# Mutating a minibinder against the ribonuclease P protein

The target is the ribonuclease P protein component from Mucispirillum, or possibly one domain of it: MLLKEDVQKVVNALQFKPESFPRSNHVCKSKEFTLIYTGKRVSGSMFIVYYNILGSAGKAGFTVSKKVSKSSVERNKLKRRLREIYRRNKSKLPANISVIIRALPKAAGADFNEIKREILSLFNTIASKEHSNNAGKVL

The starting design is a 65-residue minibinder: DEEELGFASDEAAELDFMLGQALRIMQRYGVEIDYEGANAAQIRWLYREMMKLDEKRKREEAAAQ

Predicted starting complex, target first:
Amino acid sequence: MLLKEDVQKVVNALQFKPESFPRSNHVCKSKEFTLIYTGKRVSGSMFIVYYNILGSAGKAGFTVSKKVSKSSVERNKLKRRLREIYRRNKSKLPANISVIIRALPKAAGADFNEIKREILSLFNTIASKEHSNNAGKVL
Amino acid sequence: DEEELGFASDEAAELDFMLGQALRIMQRYGVEIDYEGANAAQIRWLYREMMKLDEKRKREEAAAQ
């Protein structure tokens, strides 16, 4: 109760900030990103996987912040590795599940096999949780 | 491509993440916002304020145990 009022106060203040309108809109156009980020998540030491159902086919996004590495070359290398792992293993996910895979600081300097092991473990956790939900239906 | 979510840039990807995390915290309390017109400064401010409130909540819960 008390925290809801604090949250509402912040939201109300946002509507009255002098620099808020009319500004160019840089980021708020994709409901797909917000639906995934506000959905479910599974976490390991190096990565978080946010996931949700967006429609008929699964999609994937890959993010690596500057807090993981200040080198754009290293961030892009990590994103390419994540994309390869996803592409080869997406059949392990339920068909309609879309994901955003976000690297945490501990992913810096991890080798390919360590990255692959954690991502596959997180995918298996997602599959197990979503399969268990469906398996209870008949009873 | 229908199979990959494209971010316009690393900065845009971080802003999308910040918005998403703020919305997750707000959902916990049943608070909604029309974020369609929000600019980068509004998103960063909202994110920081929501993280402050959520951190305060976590400390209070830990102290109550």

The site is broad. The binder's opening loop runs along the target strand around Ala60, near the target's basic Arg83 and Lys90. Binder helix 1 crosses target Val27, Phe33, Tyr37 and Arg102, while helix 2 lies against the target helix bearing Val7, Val10 and Leu14.

All structures and outcomes here are computed predictions, plausible but unverified by measurement. Each variant is made from and compared with the working design, meaning the best design so far.

## Glu14 to Asn

How does binding shift, if at all, with Glu14 to Asn? It is predicted to shift downward, so the starting design stays.

In binder helix 1, Glu14 forms a salt bridge with target Arg102 and rests against target Ser65. The shorter, neutral Asn only grazes that arginine, and binder Gln21 also loses its packing against target Tyr50. The missing charge pair is the likely cost.

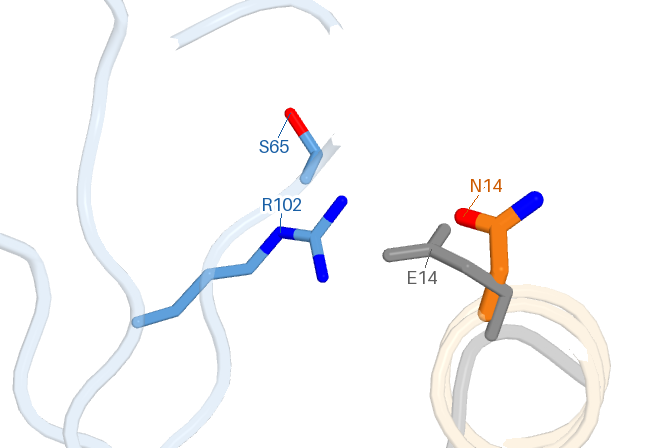
Glu14 to Asn near target Ser65 and Arg102, with the old side chain gray, the new one orange and target residues blue. Throughout, dashed lines are the polar contacts of just the one model drawn; only those that persist from model to model count as bonds in the text.

## Glu3 to Asp and Gln21 to Met

Is the variant with Glu3 to Asp and Gln21 to Met the better binder? Yes, it is predicted to be, and it becomes the working design.

In the opening loop, Asp3 keeps the backbone hydrogen bond to target Ala60 and the salt bridge to target Lys90. In helix 1, Met21 gives up a hydrogen bond to target Tyr50 but lies against both that ring and target Tyr37. A flexible, nonpolar side chain suits such aromatic surfaces, though neither mutation can be credited alone.

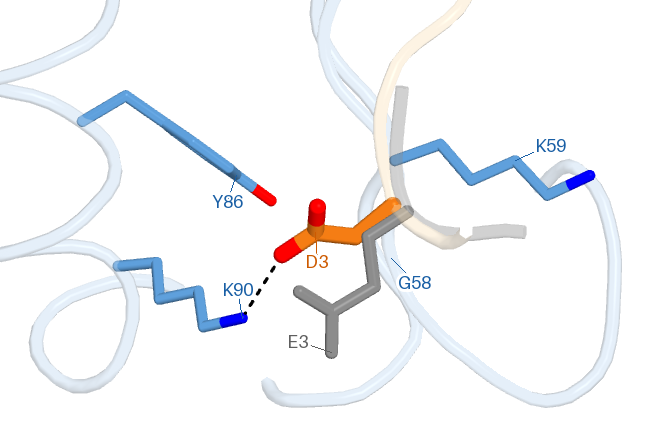
Glu3 to Asp beside target Lys59, Tyr86 and Lys90.

## Leu53 to Ile

Does Leu53 to Ile retain, exceed or fall short of the working design's binding? It falls far short in the prediction, and Leu53 stays.

Leu53, in binder helix 2, sits against target Asp6 and Val7. With Ile, the binder cannot be placed reliably. Ile is similarly hydrophobic but branches closer to the backbone, which may spoil the fit or strain the helix.

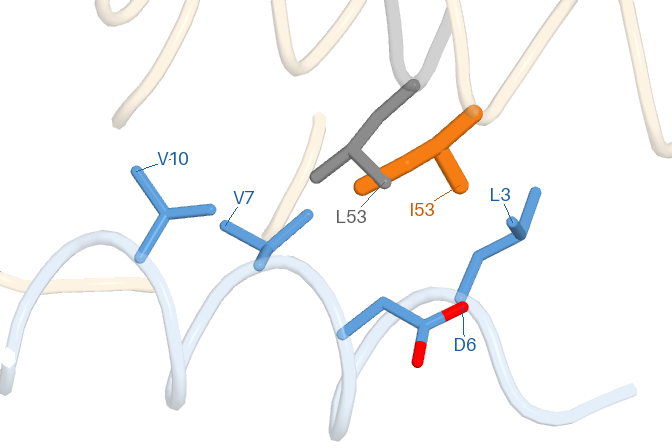
Leu53 to Ile, overlaid on the earlier design's pose, near target Asp6, Val7 and Val10.

## Asp3 to Arg

Is binding preserved, improved or reduced following Asp3 to Arg? Predicted binding is greatly reduced, so Asp3 stays.

The loop residue loses its links to target Ala60 and Lys90 and finds no lasting partner. The binder also moves, and its Leu15 leaves target Val27. A long, positive side chain is probably unwelcome on this basic patch.

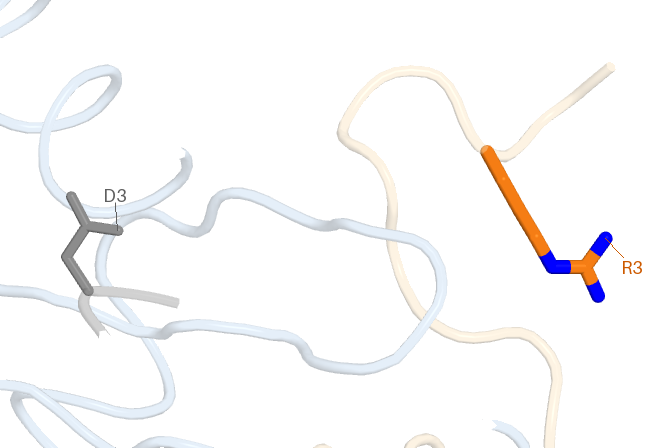
Asp3 to Arg, with the old binder overlaid on the new pose and no target residue close enough to draw.

## Phe7 to Glu

Will Phe7 to Glu let the binder engage the target more strongly? No, it is expected to engage far less strongly, and the mutation is dropped.

From the opening loop, Phe7 nestles against target Phe33, Thr63 and Ile100. Glu exchanges these contacts for a salt bridge with target Arg83. The new charge pair apparently cannot replace a ring covering a largely nonpolar surface.

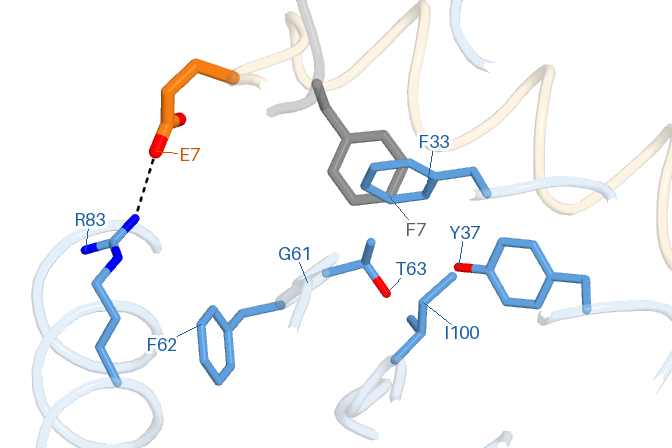
Phe7 to Glu among target Phe33, Thr63, Arg83 and Ile100.

## Leu19 to Thr

Which way, if any, does Leu19 to Thr move binding? Computed binding moves sharply downward, and Leu19 stays.

Leu19, in binder helix 1, only brushes target Thr34, yet the variant has no dependable bound arrangement. The contacts do not explain so large a loss. Thr favors helices less than Leu does and may unsettle the binder's own fold.

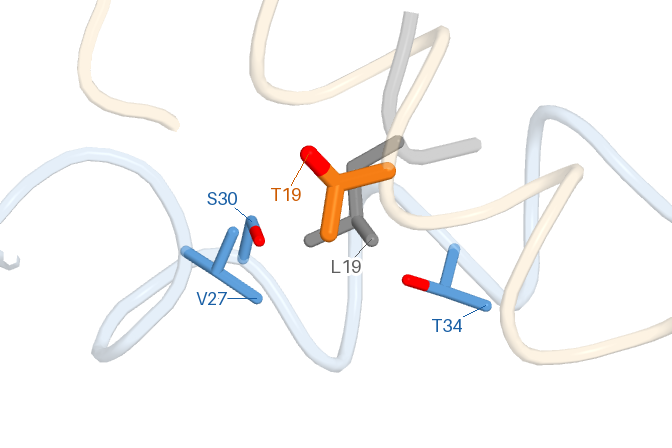
Leu19 to Thr near target Val27, Ser30 and Thr34.

## Asp16 to Met

Does Asp16 to Met make the better binder here? Yes, it is predicted better, and Met16 joins the working design.

In helix 1, Asp16 touches target Phe33, whereas Met reaches target Val27 as well. Replacing a charge with a nonpolar chain probably suits this hydrophobic patch. Binder Arg24 also gains packing against target Tyr37, Arg41 and Tyr50, so the benefit may extend along the helix.

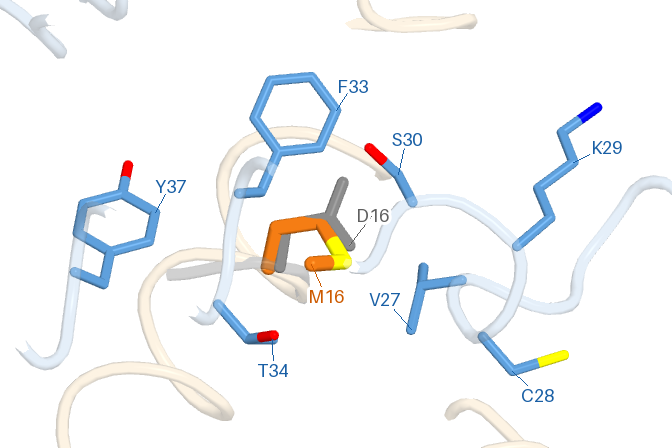
Asp16 to Met beside target Val27, Cys28 and Phe33.

## Leu53 to Glu

Does Leu53 to Glu match, surpass or trail the working design? Its modelled binding trails far behind, and the mutation is dropped.

Leu53 contacts target Val7 from helix 2, and with Glu the binder's placement becomes uncertain. A charge is a poor partner for valine, especially beside the target's acidic Asp6. Since Ile also fares badly, the position seems to need leucine's shape as well as its nonpolar character.

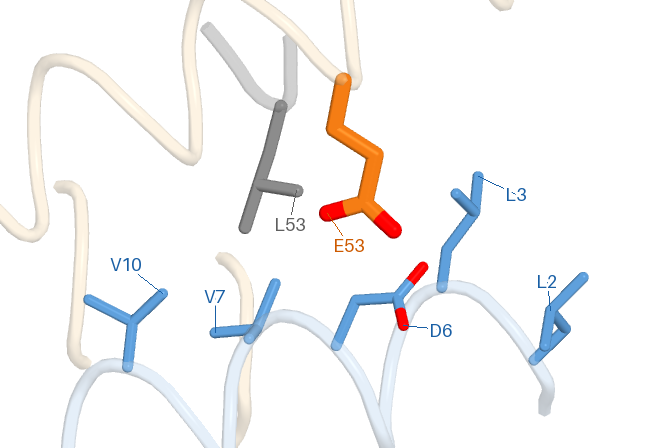
Leu53 to Glu, overlaid on the earlier design's pose, near target Leu3, Asp6 and Val7.

## Leu15 to Gly

Does Leu15 to Gly preserve, improve or reduce binding? It greatly reduces predicted binding, so Leu15 stays.

Leu15, in binder helix 1, leans on target Val27, and no convincing complex emerges without it. Gly removes the side chain and makes the backbone more flexible, so both lost packing and a weaker helix may contribute.

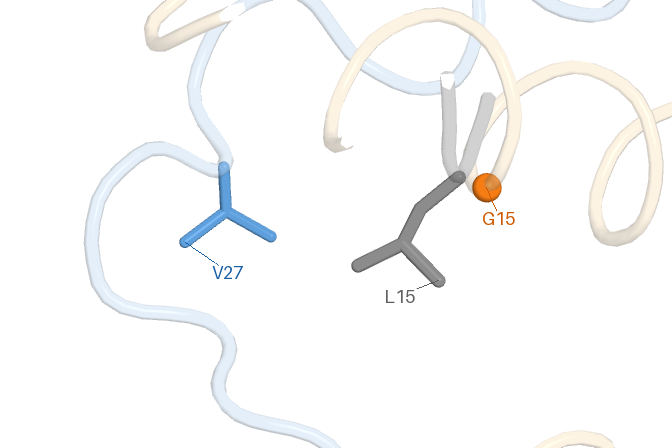
Leu15 to Gly next to target Val27.

## Gln42 to Phe

Will Gln42 to Phe give the binder a stronger hold? No, the predicted hold is far weaker, and Gln42 stays.

Gln42, in helix 2, meets target Leu14. Phe might seem a natural partner for leucine, but it makes no consistent target contact. The binder repositions, and its Val31 parts from target Lys4 and Gln8. The rigid ring may be too bulky for this spot.

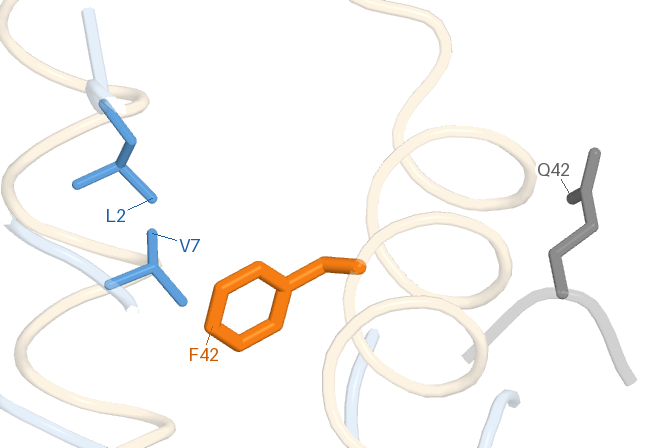
Gln42 to Phe, with the old binder overlaid on the new pose, near target Leu2 and Val7.

## Arg24 to His

How does binding respond, if at all, to Arg24 to His? It is predicted to decline, so Arg24 stays.

From helix 1, Arg24 hydrogen-bonds to the backbone of target Tyr37 and Gly39 and lies along target Tyr37, Thr38, Arg41 and Tyr50. His keeps only the Thr38 contact. Arginine's reach and hydrogen bonds appear to outweigh any repulsion from target Arg41.

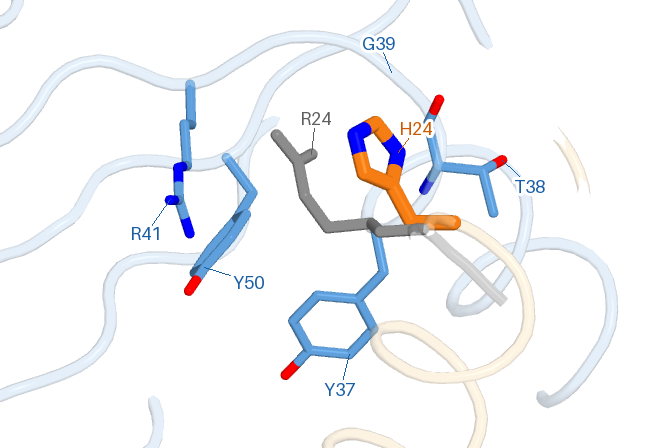
Arg24 to His among target Tyr37, Thr38, Gly39, Arg41 and Tyr50.

## Gln42 to Lys

Is the Gln42 to Lys variant the better binder? No, it is predicted comparable, and the working design keeps Gln42.

Lys retains the contact with target Leu14, adding a hydrogen bond to the backbone of target Lys17 and a salt bridge with target Glu19. However, binder Met16 and Ile43 lose touch with target Val27, which may offset those gains. A slender, flexible side chain seems to fit where Phe does not.

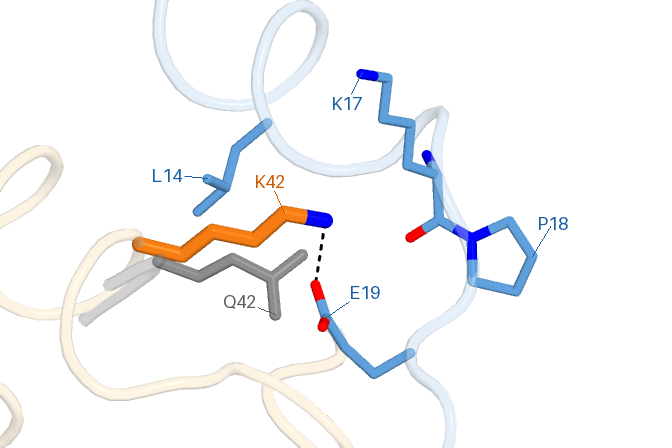
Gln42 to Lys near target Leu14, Lys17 and Glu19.

## Ile33 to Thr

Does Ile33 to Thr retain, exceed or fall short of the working design's binding? It roughly retains predicted binding, but is not carried forward.

In the loop between the binder's helices, Ile33 touches target Val11 and Leu14. Thr, also branched but smaller and more polar, keeps only the Val11 contact. Reaching Leu14 from here appears dispensable.

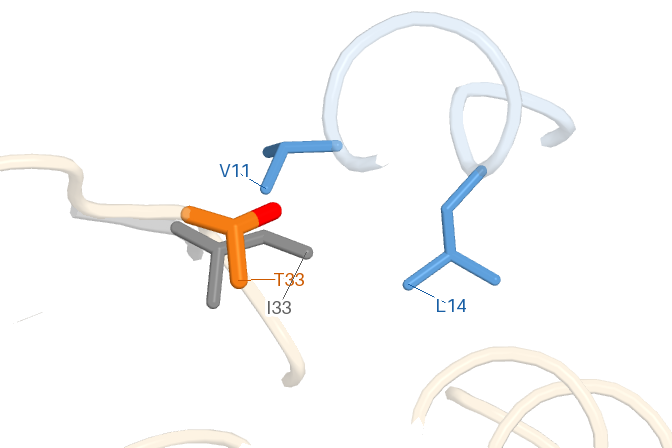
Ile33 to Thr beside target Val11 and Leu14.

## Asp3 to Asn

Is binding preserved, improved or reduced after Asp3 to Asn? It is predicted to be preserved, and Asp3 remains in the working design.

Asn loses the salt bridge to target Lys90 but keeps the backbone hydrogen bond to target Ala60. Arg at this position loses both, which suggests that the loop's backbone pairing matters more than this negative charge.

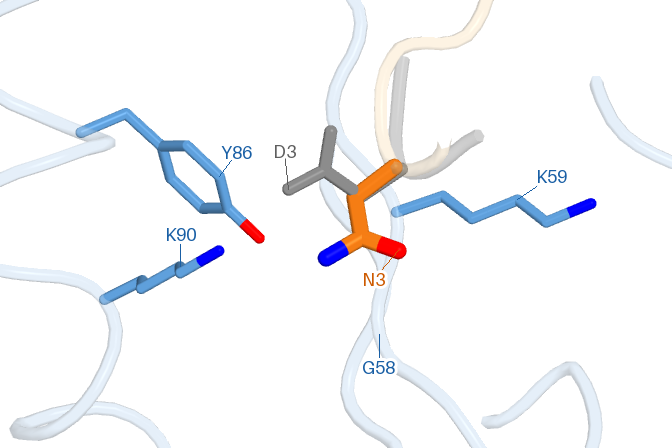
Asp3 to Asn near target Lys59, Tyr86 and Lys90.

## Glu14 to Leu and Glu36 to Asn

Will Glu14 to Leu together with Glu36 to Asn strengthen binding? No, binding is expected to be far weaker, and neither mutation is kept.

Beforehand, Glu14 in helix 1 pairs with target Arg102, and Glu36 in the connecting loop touches target Cys28. The variant yields no trustworthy placement. The two effects cannot be separated, although the earlier decline with Asn14 makes the missing salt bridge a plausible contributor.

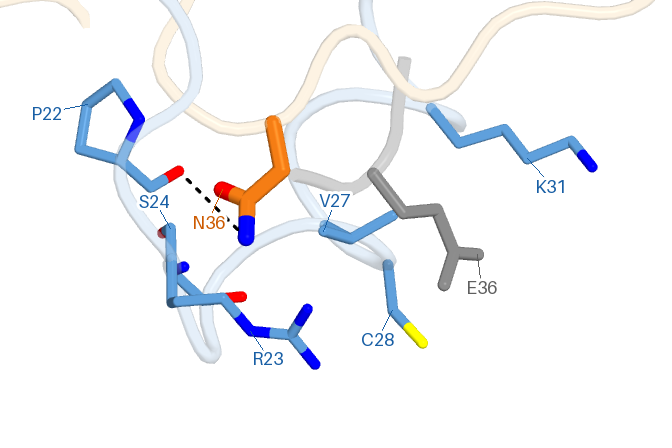
Glu36 to Asn near target Val27, Cys28 and Lys31.

## Ala12 to His

How does binding shift, if at all, with Ala12 to His? It is predicted to shift upward, and His12 joins the working design.

Ala12, in helix 1, scarcely reaches target Val27. His settles against both target Val27 and Phe33, while binder Leu5 and Phe7 gain contact with target Gly61. The ring probably fills space that the small Ala leaves open.

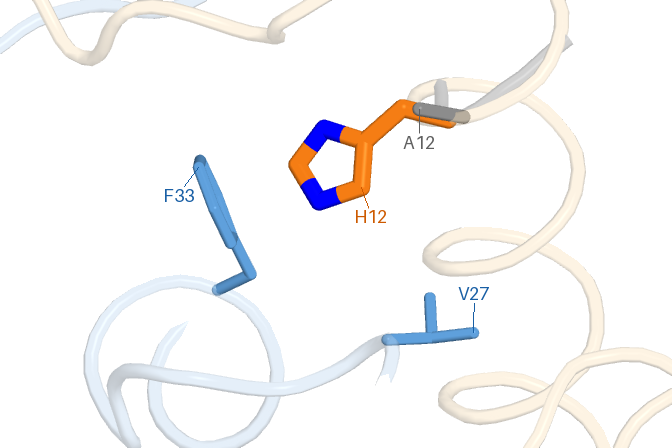
Ala12 to His beside target Val27 and Phe33.

## The final design and what this target wants

The best design overall carries Glu3 to Asp, Ala12 to His, Asp16 to Met and Gln21 to Met. It is predicted to bind far better than the starting design, and its interface is modelled with confidence.

Its sequence is: DEDELGFASDEHAELMFMLGMALRIMQRYGVEIDYEGANAAQIRWLYREMMKLDEKRKREEAAAQ

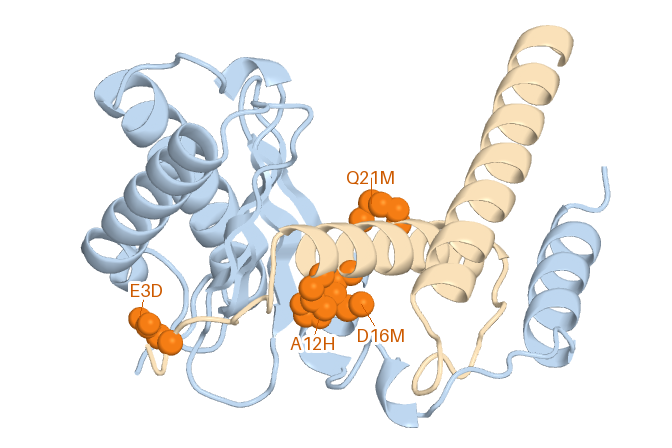
The final complex, with the target pale blue, the binder pale orange and side chains that differ from the start as orange spheres.

The predictions favor generous coverage of target Val27 and Phe33, supplied by rings at binder positions 7 and 12 and long nonpolar side chains at 15 and 16. They also favor leucine at binder position 53, against target Val7, and at 19, perhaps to support the fold. Binder Met21 sits against target Tyr37 and Tyr50, though its benefit is not isolated.

Among polar residues, the predictions favor binder Glu14 opposite target Arg102, and binder Arg24 reaching the target backbone. Binder position 3 accepts Asp or Asn, both of which keep the backbone pairing with target Ala60. There is also latitude for Thr at binder position 33 and Lys at 42.

In the binder, the predictions argue against Arg at 3, Glu at 7 or 53, Ile at 53, Phe at 42, and the shorter side chains tried at 14, 15, 19 and 24. They give little reason to pursue a new salt bridge at the expense of existing nonpolar packing.